Designing a minibinder against a plant Rho-GAP domain

The target was the Rho-GAP domain of Rho GTPase-activating protein 1 from Arabidopsis thaliana. Its binding site was a mostly helical surface, with a hydrophobic patch bordered by arginines and other polar residues.

Target sequence: VSTESMQLSYDSRGNCVPTILLLMQNCLYSQGGLQAEGIFRLTAENSEEEAVREQLNRGFIPERIDVHCLAGLIKAWFRELPTSVLDSLSPEQVMQCQTEEENVELVRLLPPTEAALLDWAINLMADVVQYEHLNKMNSRNIAMVFAPNMTQMDDPLTALMYAVQVMNFLKTLIEKTLRER

Starting binder, 63 residues: SDEELRKEVRRAVEEVFRKYGGTPPEMFERIVDVIVMLLNQNPELIPDLDFFIEHDLKPIFFG

Computed backbone of the complex, before any changes:
């Protein structure tokens, strides 16, 4: 797990990210996951997620994977990183940003690896939002379910306050991405 | 109203901790304050606040 990034690939935007993320994304998309109601918000059976995780860890890709299971595994991948995507930024820096311009500047402070992961995730979330009329997930909904998986805090109140700000940060970037498409 | 919303948020947070075996944290009222602030900034979540608190925020409280 600590070396889940030993094999990297390029996504369609040029982001160099772990191949496993692109694999899960492709499976999700090909099975109609972007059109599934509540995608990323609803959960699959715990036993199914564990079984698929074990198969993927062995390098085996099941022919059919529950789209809610894939979504949960993608979120878990970010949650289980030893250092969360946004950990290189201080909570103060994140909490002080209020405008789109400030949030964009914050992204520029990320190291290349984290920036690539964030861009990949933002575009995945934007793809989900483009199918909102079918999946019922708007930009806030998807940002909300991802935000807790991109930060680690010890204190419950601090964790909540920070997750709220991260949600707003993600929402802003998703909406900017959609506007520019 | 804000007082009505706060009452509903408090109820929902208490229910989550009751369902999942937790004792409300020492900072319970501050947690309620932050959630009310969030809902005021995102009012479309208010009709579904029980779902929002139980499913979207639960990971923050319990991991």
């Amino acid at each position: 797990v600590s070396t889940e990034s030993m094999q990297l690939s390029y996504d369609s935007r040029g982001n160099c990210v772990p191949t496993i993320l692109l694999l899960m994304q492709n499976c999700l998309y090909s099975q109609g996951g972007l059109q599934a109601e509540g995608i990323f918000r609803l959960t699959a059976e715990n036993s199914e997620e564990e079984a698929v995780r074990e198969q993927l860890n062995r390098g085996f890709i099941p022919e059919r994977i529950d789209v809610h299971c894939l979504a949960g595994l993608i979120k878990a991948w970010f949650r289980e990183l030893p250092t969360s995507v946004l950990d290189s930024l201080s909570p103060e820096q994140v909490m002080q940003c209020q405008t789109e311009e400030e949030n964009v500047e914050l992204v520029r402070l990320l190291p290349p690896t984290e920036a690539a992961l964030l861009d990949w995730a933002i575009n995945l979330m934007a793809d989900v939002v483009q199918y909102e009329h079918l999946n019922k997930m708007n930009s806030r909904n998807i940002a909300m379910v991802f935000a807790p998986n991109m930060t680690q805090m010890d204190d419950p109140l601090t964790a909540l306050m920070y997750a709220v700000q991260v949600m707003n940060f993600l929402k802003t970037l998703i909406e900017k991405t959609l506007r520019e498409r | 109203s804000d007082e009505e919303l706060r009452k509903e948020v408090r109820r929902a947070v208490e229910e989550v901790f009751r369902k999942y075996g937790g004792t409300p944290p020492e900072m319970f009222e501050r947690i309620v304050d932050v959630i009310v602030m969030l809902l005021n900034q995102n009012p479309e979540l208010i009709p579904d606040l029980d779902f929002f608190i139980e499913h979207d925020l639960k990971p923050i409280f319990f991991g």

All structures and binding effects described here were model predictions, and experiments might show something different.

At the start, binder helix 2 lay against target L157, L160, M161, V164 and M144. Helix 3 shared part of that patch and reached target P148, while binder E44 and D56 formed salt bridges with target R140 and R41, respectively. Each step was made from, and compared with, the best design so far, called the reference.

Step 1, V34E in helix 2, performed about as well as the starting design in silico. Glutamate rested against target L160 and M161 as valine had, perhaps because its methylene groups could stand in for a small hydrophobic side chain. The starting design remained the reference.

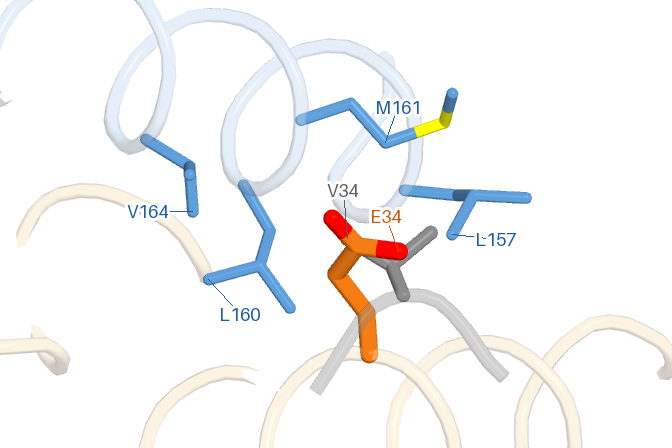
Binder V34E, with the old side chain in gray, the new one in orange, and target L157, L160, M161 and V164 in blue. These views use one predicted model apiece and draw its polar contacts as dashes; the text goes by what most predictions agree on, which may be fewer bonds.

Step 2 combined F51N, D56E and L57I in helix 3 and underperformed in silico. Binder F51 and D56 had both engaged target R41, and L57 had touched target L160. The variant could not be placed reliably on the target, so its contacts were unknown and no single substitution could be blamed. It was dropped.

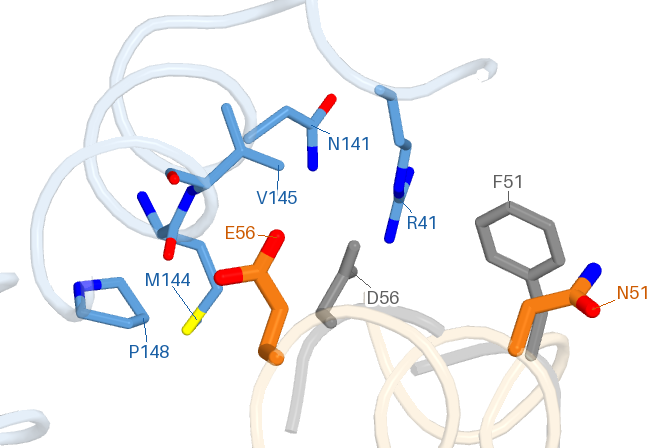
D56E and F51N, laid onto the earlier design's pose, near target R41, N141, M144, V145 and P148.

Step 3 brought I35L in helix 2 together with D56W and L57Y in helix 3, and predicted binding stayed about level. In a shifted pose, binder L35 still met target L160, Y57 had no steady partner, and W56 hydrogen-bonded to the backbone of target M144 while covering nearby hydrophobic residues. The salt bridges to target R41 and R140 disappeared, so gains and losses may have cancelled. The reference stood.

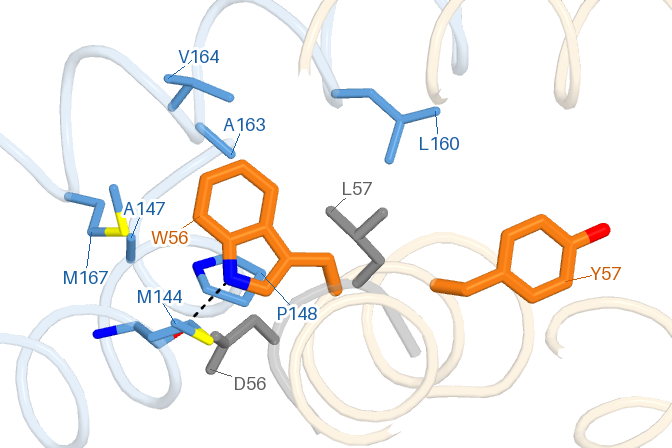
D56W and L57Y, with the old binder laid onto the new pose, near target M144, P148, L160, V164 and M167.

Step 4, with R30W and Q41S in helix 2 and F52Y in helix 3, was expected to give a weaker binder and was discarded. Binder R30 had leaned on target L157 and F52 on target M144, whereas binder Q41 had made no lasting contact. No dependable binding arrangement emerged, leaving the cause unresolved.

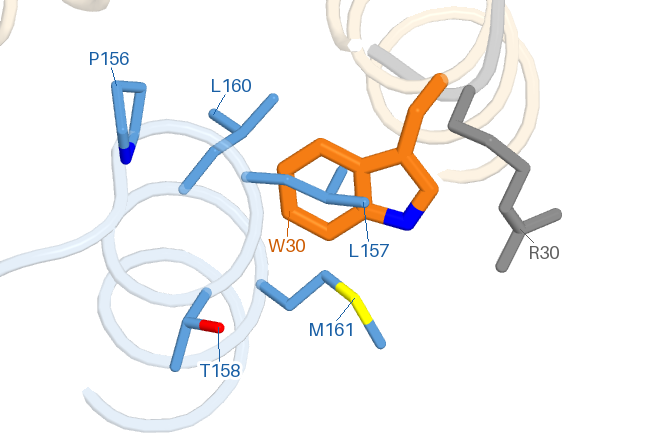
R30W, laid onto the earlier design's pose, near target P156, L157, L160 and M161.

Step 5, V34Y, outperformed the reference in silico by a wide margin. Tyrosine kept valine's contacts with target L160 and M161 and also reached V164, suggesting that the larger side chain covered the hydrophobic patch more fully. Binder I31 and F61 gained contact with target P156, although some packing elsewhere was lost. This design became the reference.

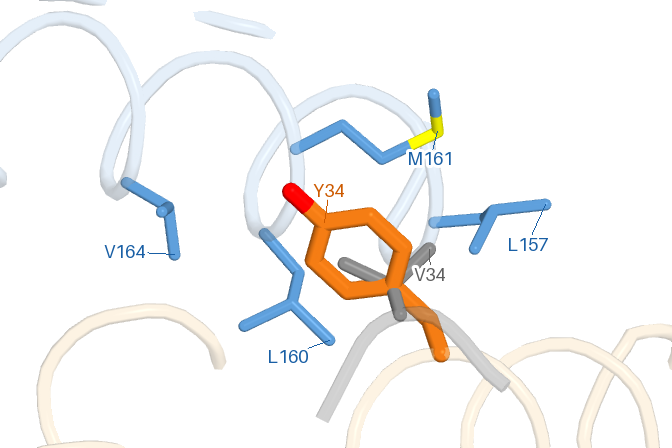
V34Y beside target L157, L160, M161 and V164.

Step 6 introduced N42Y in the loop after helix 2, plus D56T and P59V in helix 3, and the result was expected to be a stronger binder. The pose shifted, and binder position 42 exchanged a hydrogen bond to target R140 for one to Q165, with the tyrosine also lying against V164. Binder position 56 gave up the salt bridge to target R41 and settled against P148 and L160. Binder V59 met target R79 and P148, where proline had only grazed P148. Better nonpolar packing may have helped, but the credit belonged to the group, and all three were carried forward.

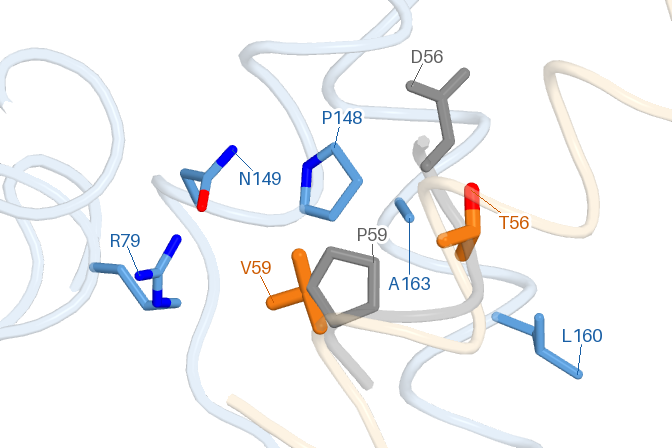
D56T and P59V, with the old binder laid onto the new pose, near target R79, P148 and L160.

Step 7, M37L in helix 2, made little difference in silico. Methionine had only brushed target M161 and leucine found no steady partner, so there was probably little to lose here. The reference kept M37.

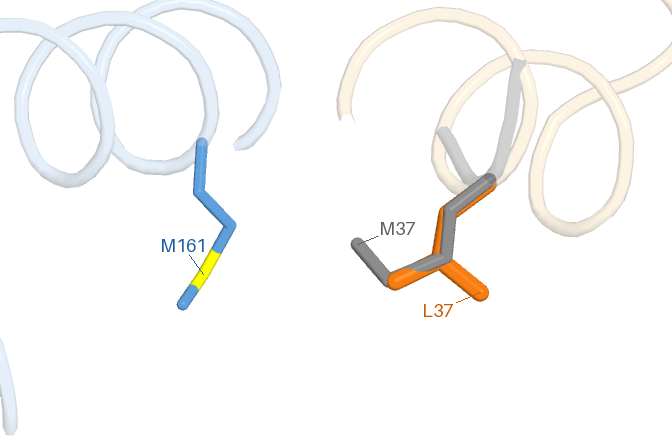
M37L beside target M161.

In step 8, the loop substitution L45Q underperformed in silico. Leucine had nestled against target V164 and M167, whereas glutamine lay against N168, and binder R30 and T56 lost their respective contacts with target L157 and L160. A polar amide was probably a poor replacement on this hydrophobic surface, and L45 stayed.

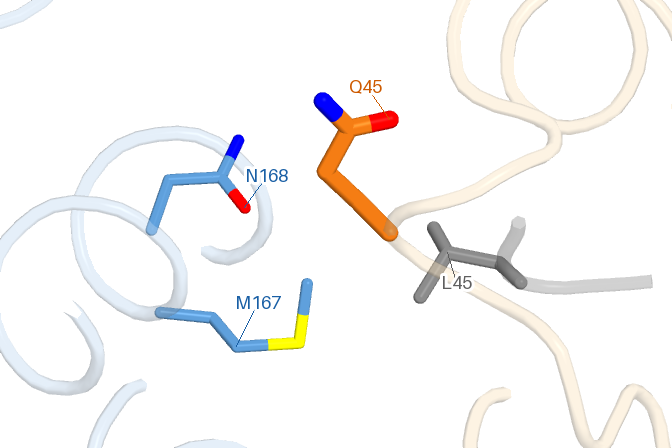
L45Q, with the old binder laid onto the new pose, near target M167 and N168.

Step 9, F52R in helix 3, was expected to produce a far weaker binder. Phenylalanine had sat against target M144 and V164, and with arginine the binder had no trustworthy placement. A plausible reason was the cost of putting a charge where an aromatic ring had covered nonpolar side chains. The substitution was rejected.

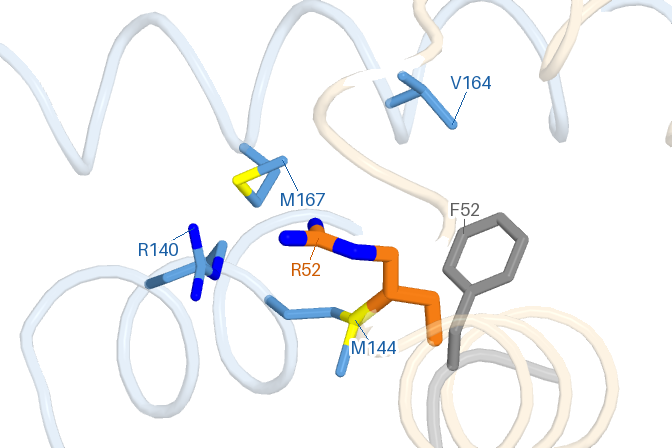
F52R near target R140, M144, V164 and M167.

Step 10, I31V in helix 2, roughly matched the reference in silico and was not kept. Isoleucine had skimmed target L157, and valine skimmed L157 and L160, while binder T56 lost touch with target P148. Such light contact may explain why removing a methyl group mattered little.

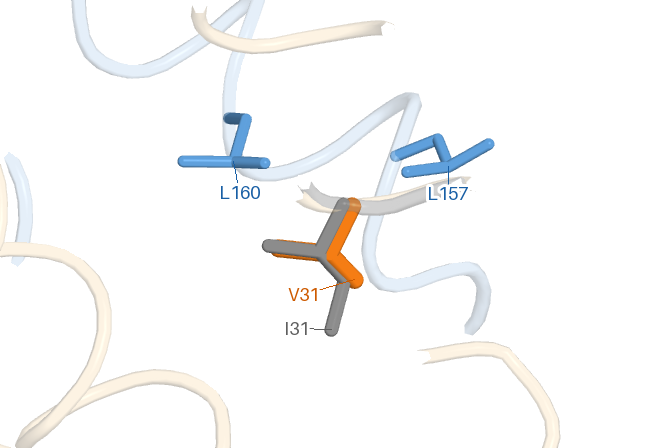
I31V beside target L157 and L160.

With F61Y in helix 3, step 11 left predicted binding about the same. Either ring rested on target P156, and the hydroxyl gained no hydrogen bond to the target. Binder R30 and T56 slipped away from target L157 and P148, respectively, without evident cost. F61 was retained.

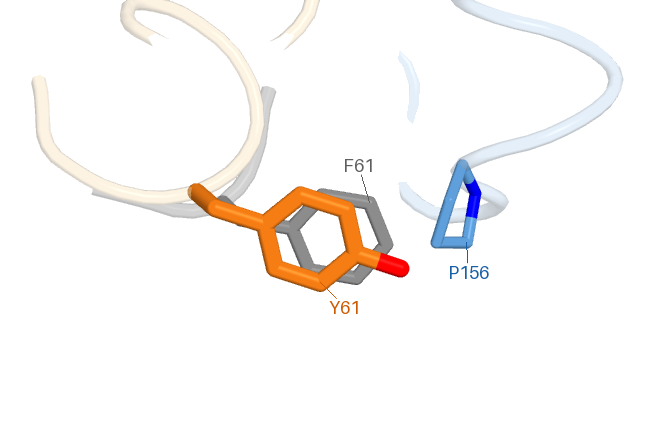
F61Y beside target P156.

Step 12 made the substitution F51M in helix 3 and far outperformed the reference in silico. Methionine touched the same target residues as phenylalanine: R41, N141, M144 and V145. Elsewhere, binder D48 gained contact with target M144, and binder R30 lost target L157. These contacts did not explain so large a gain, though a flexible side chain may have fitted the surface better than a rigid ring. The variant became the reference.

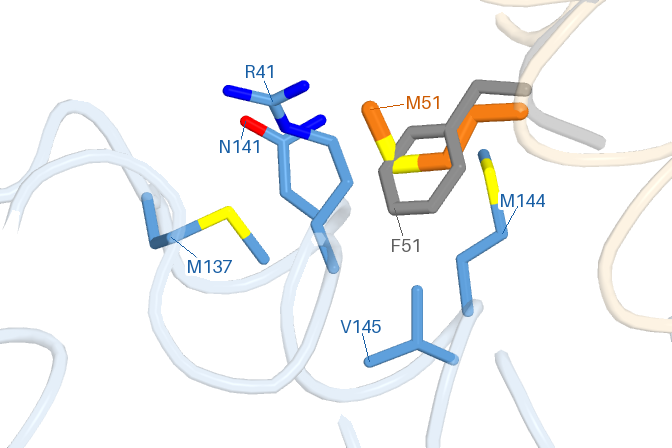
F51M among target R41, M137, N141, M144 and V145.

Step 13, G63F at the binder's C-terminus, came out about even in silico. Phenylalanine lay against target R79, which glycine had hardly reached. Binder K58 also gained a hydrogen bond to target T43 and was no longer close to the like charge of R79. These changes looked favorable but brought no clear predicted benefit, and G63 stayed.

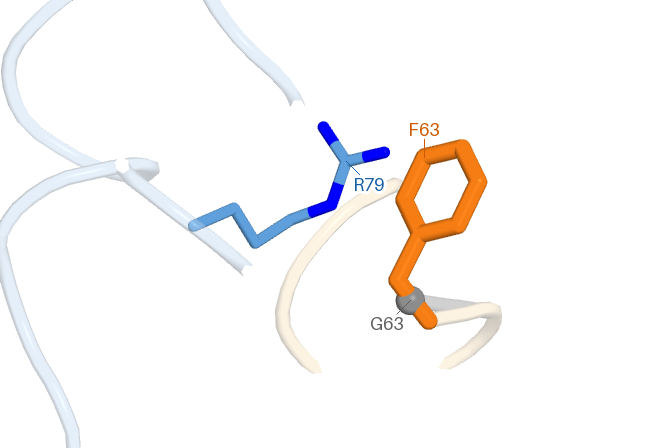
G63F beside target R79.

Step 14, Y34R, gave a design expected to bind about as well as the reference. Arginine preserved tyrosine's contacts with target L157, L160 and M161 and added a hydrogen bond to the L157 backbone. Its long side chain may have supplied coverage similar to the ring's, which the shorter valine and glutamate had apparently lacked. The reference kept Y34.

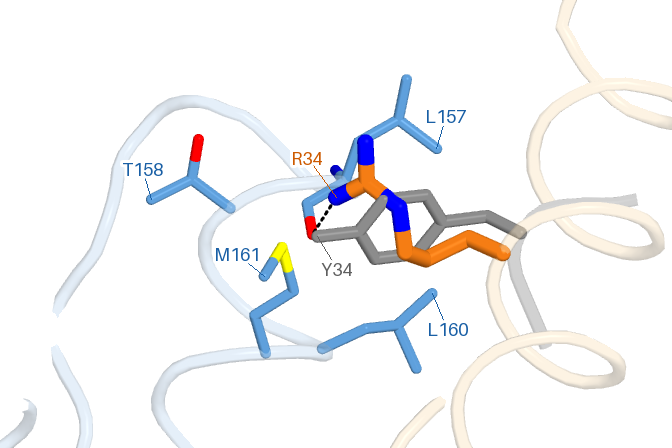
Y34R beside target L157, T158, L160 and M161.

Step 15, R30V in helix 2, neither outperformed nor underperformed in silico. Valine sat against target L157 where arginine had made only glancing contact, suggesting that closer packing here added little. It was not carried forward.

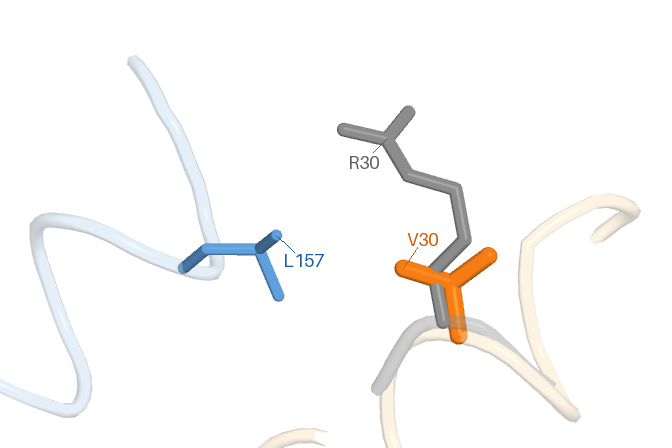
R30V beside target L157.

In step 16, K19A in helix 1 left expected binding essentially unchanged. Lysine had just reached target T43 and alanine made no stable contact, consistent with a peripheral position. The reference stood.

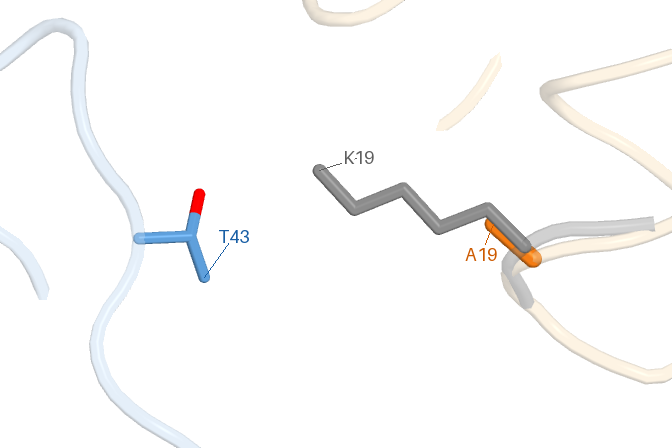
K19A near target T43.

The best design overall was the one from step 12, carrying V34Y, N42Y, F51M, D56T and P59V. It far outperformed the starting design in silico, and its interface was predicted with confidence.

Final sequence: SDEELRKEVRRAVEEVFRKYGGTPPEMFERIVDYIVMLLNQYPELIPDLDMFIEHTLKVIFFG

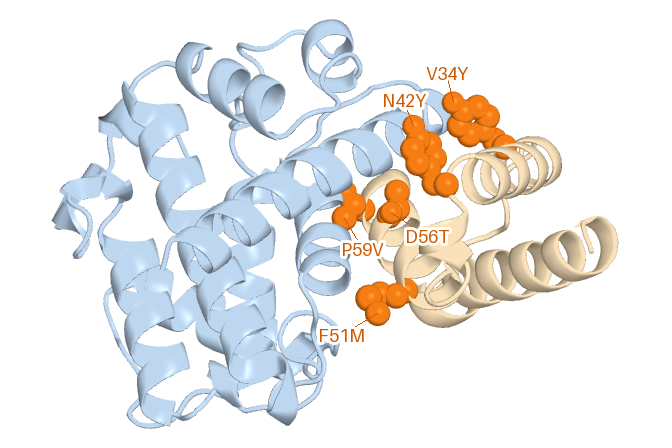
The final complex, with the target in pale blue, the binder in pale orange and the side chains that differ from the start as orange spheres.

Taken together, the predictions favored broad nonpolar coverage of the target surface around M144, P148, L157, L160, M161 and V164. At binder position 34 they favored a large side chain, with tyrosine and arginine performing similarly, and at position 51 they strongly preferred methionine to phenylalanine. Binder Y42, T56 and V59 were favored as a set, even at the cost of a salt bridge. Binder M27, I35, L38, L57, I60 and F61 completed the hydrophobic face, while D48 made polar contacts with target R140 and N141, and binder H55 with target R41, although the individual importance of these residues was not established.

The predictions also favored keeping hydrophobic residues at binder positions 45 and 52, where leucine and phenylalanine served. The clearest things to avoid were a polar side chain such as glutamine at 45 and, above all, arginine at 52. The single substitutions tried at binder positions 19, 30, 31, 37, 61 and 63 were tolerated but offered no clear predicted gain, even when they added contacts.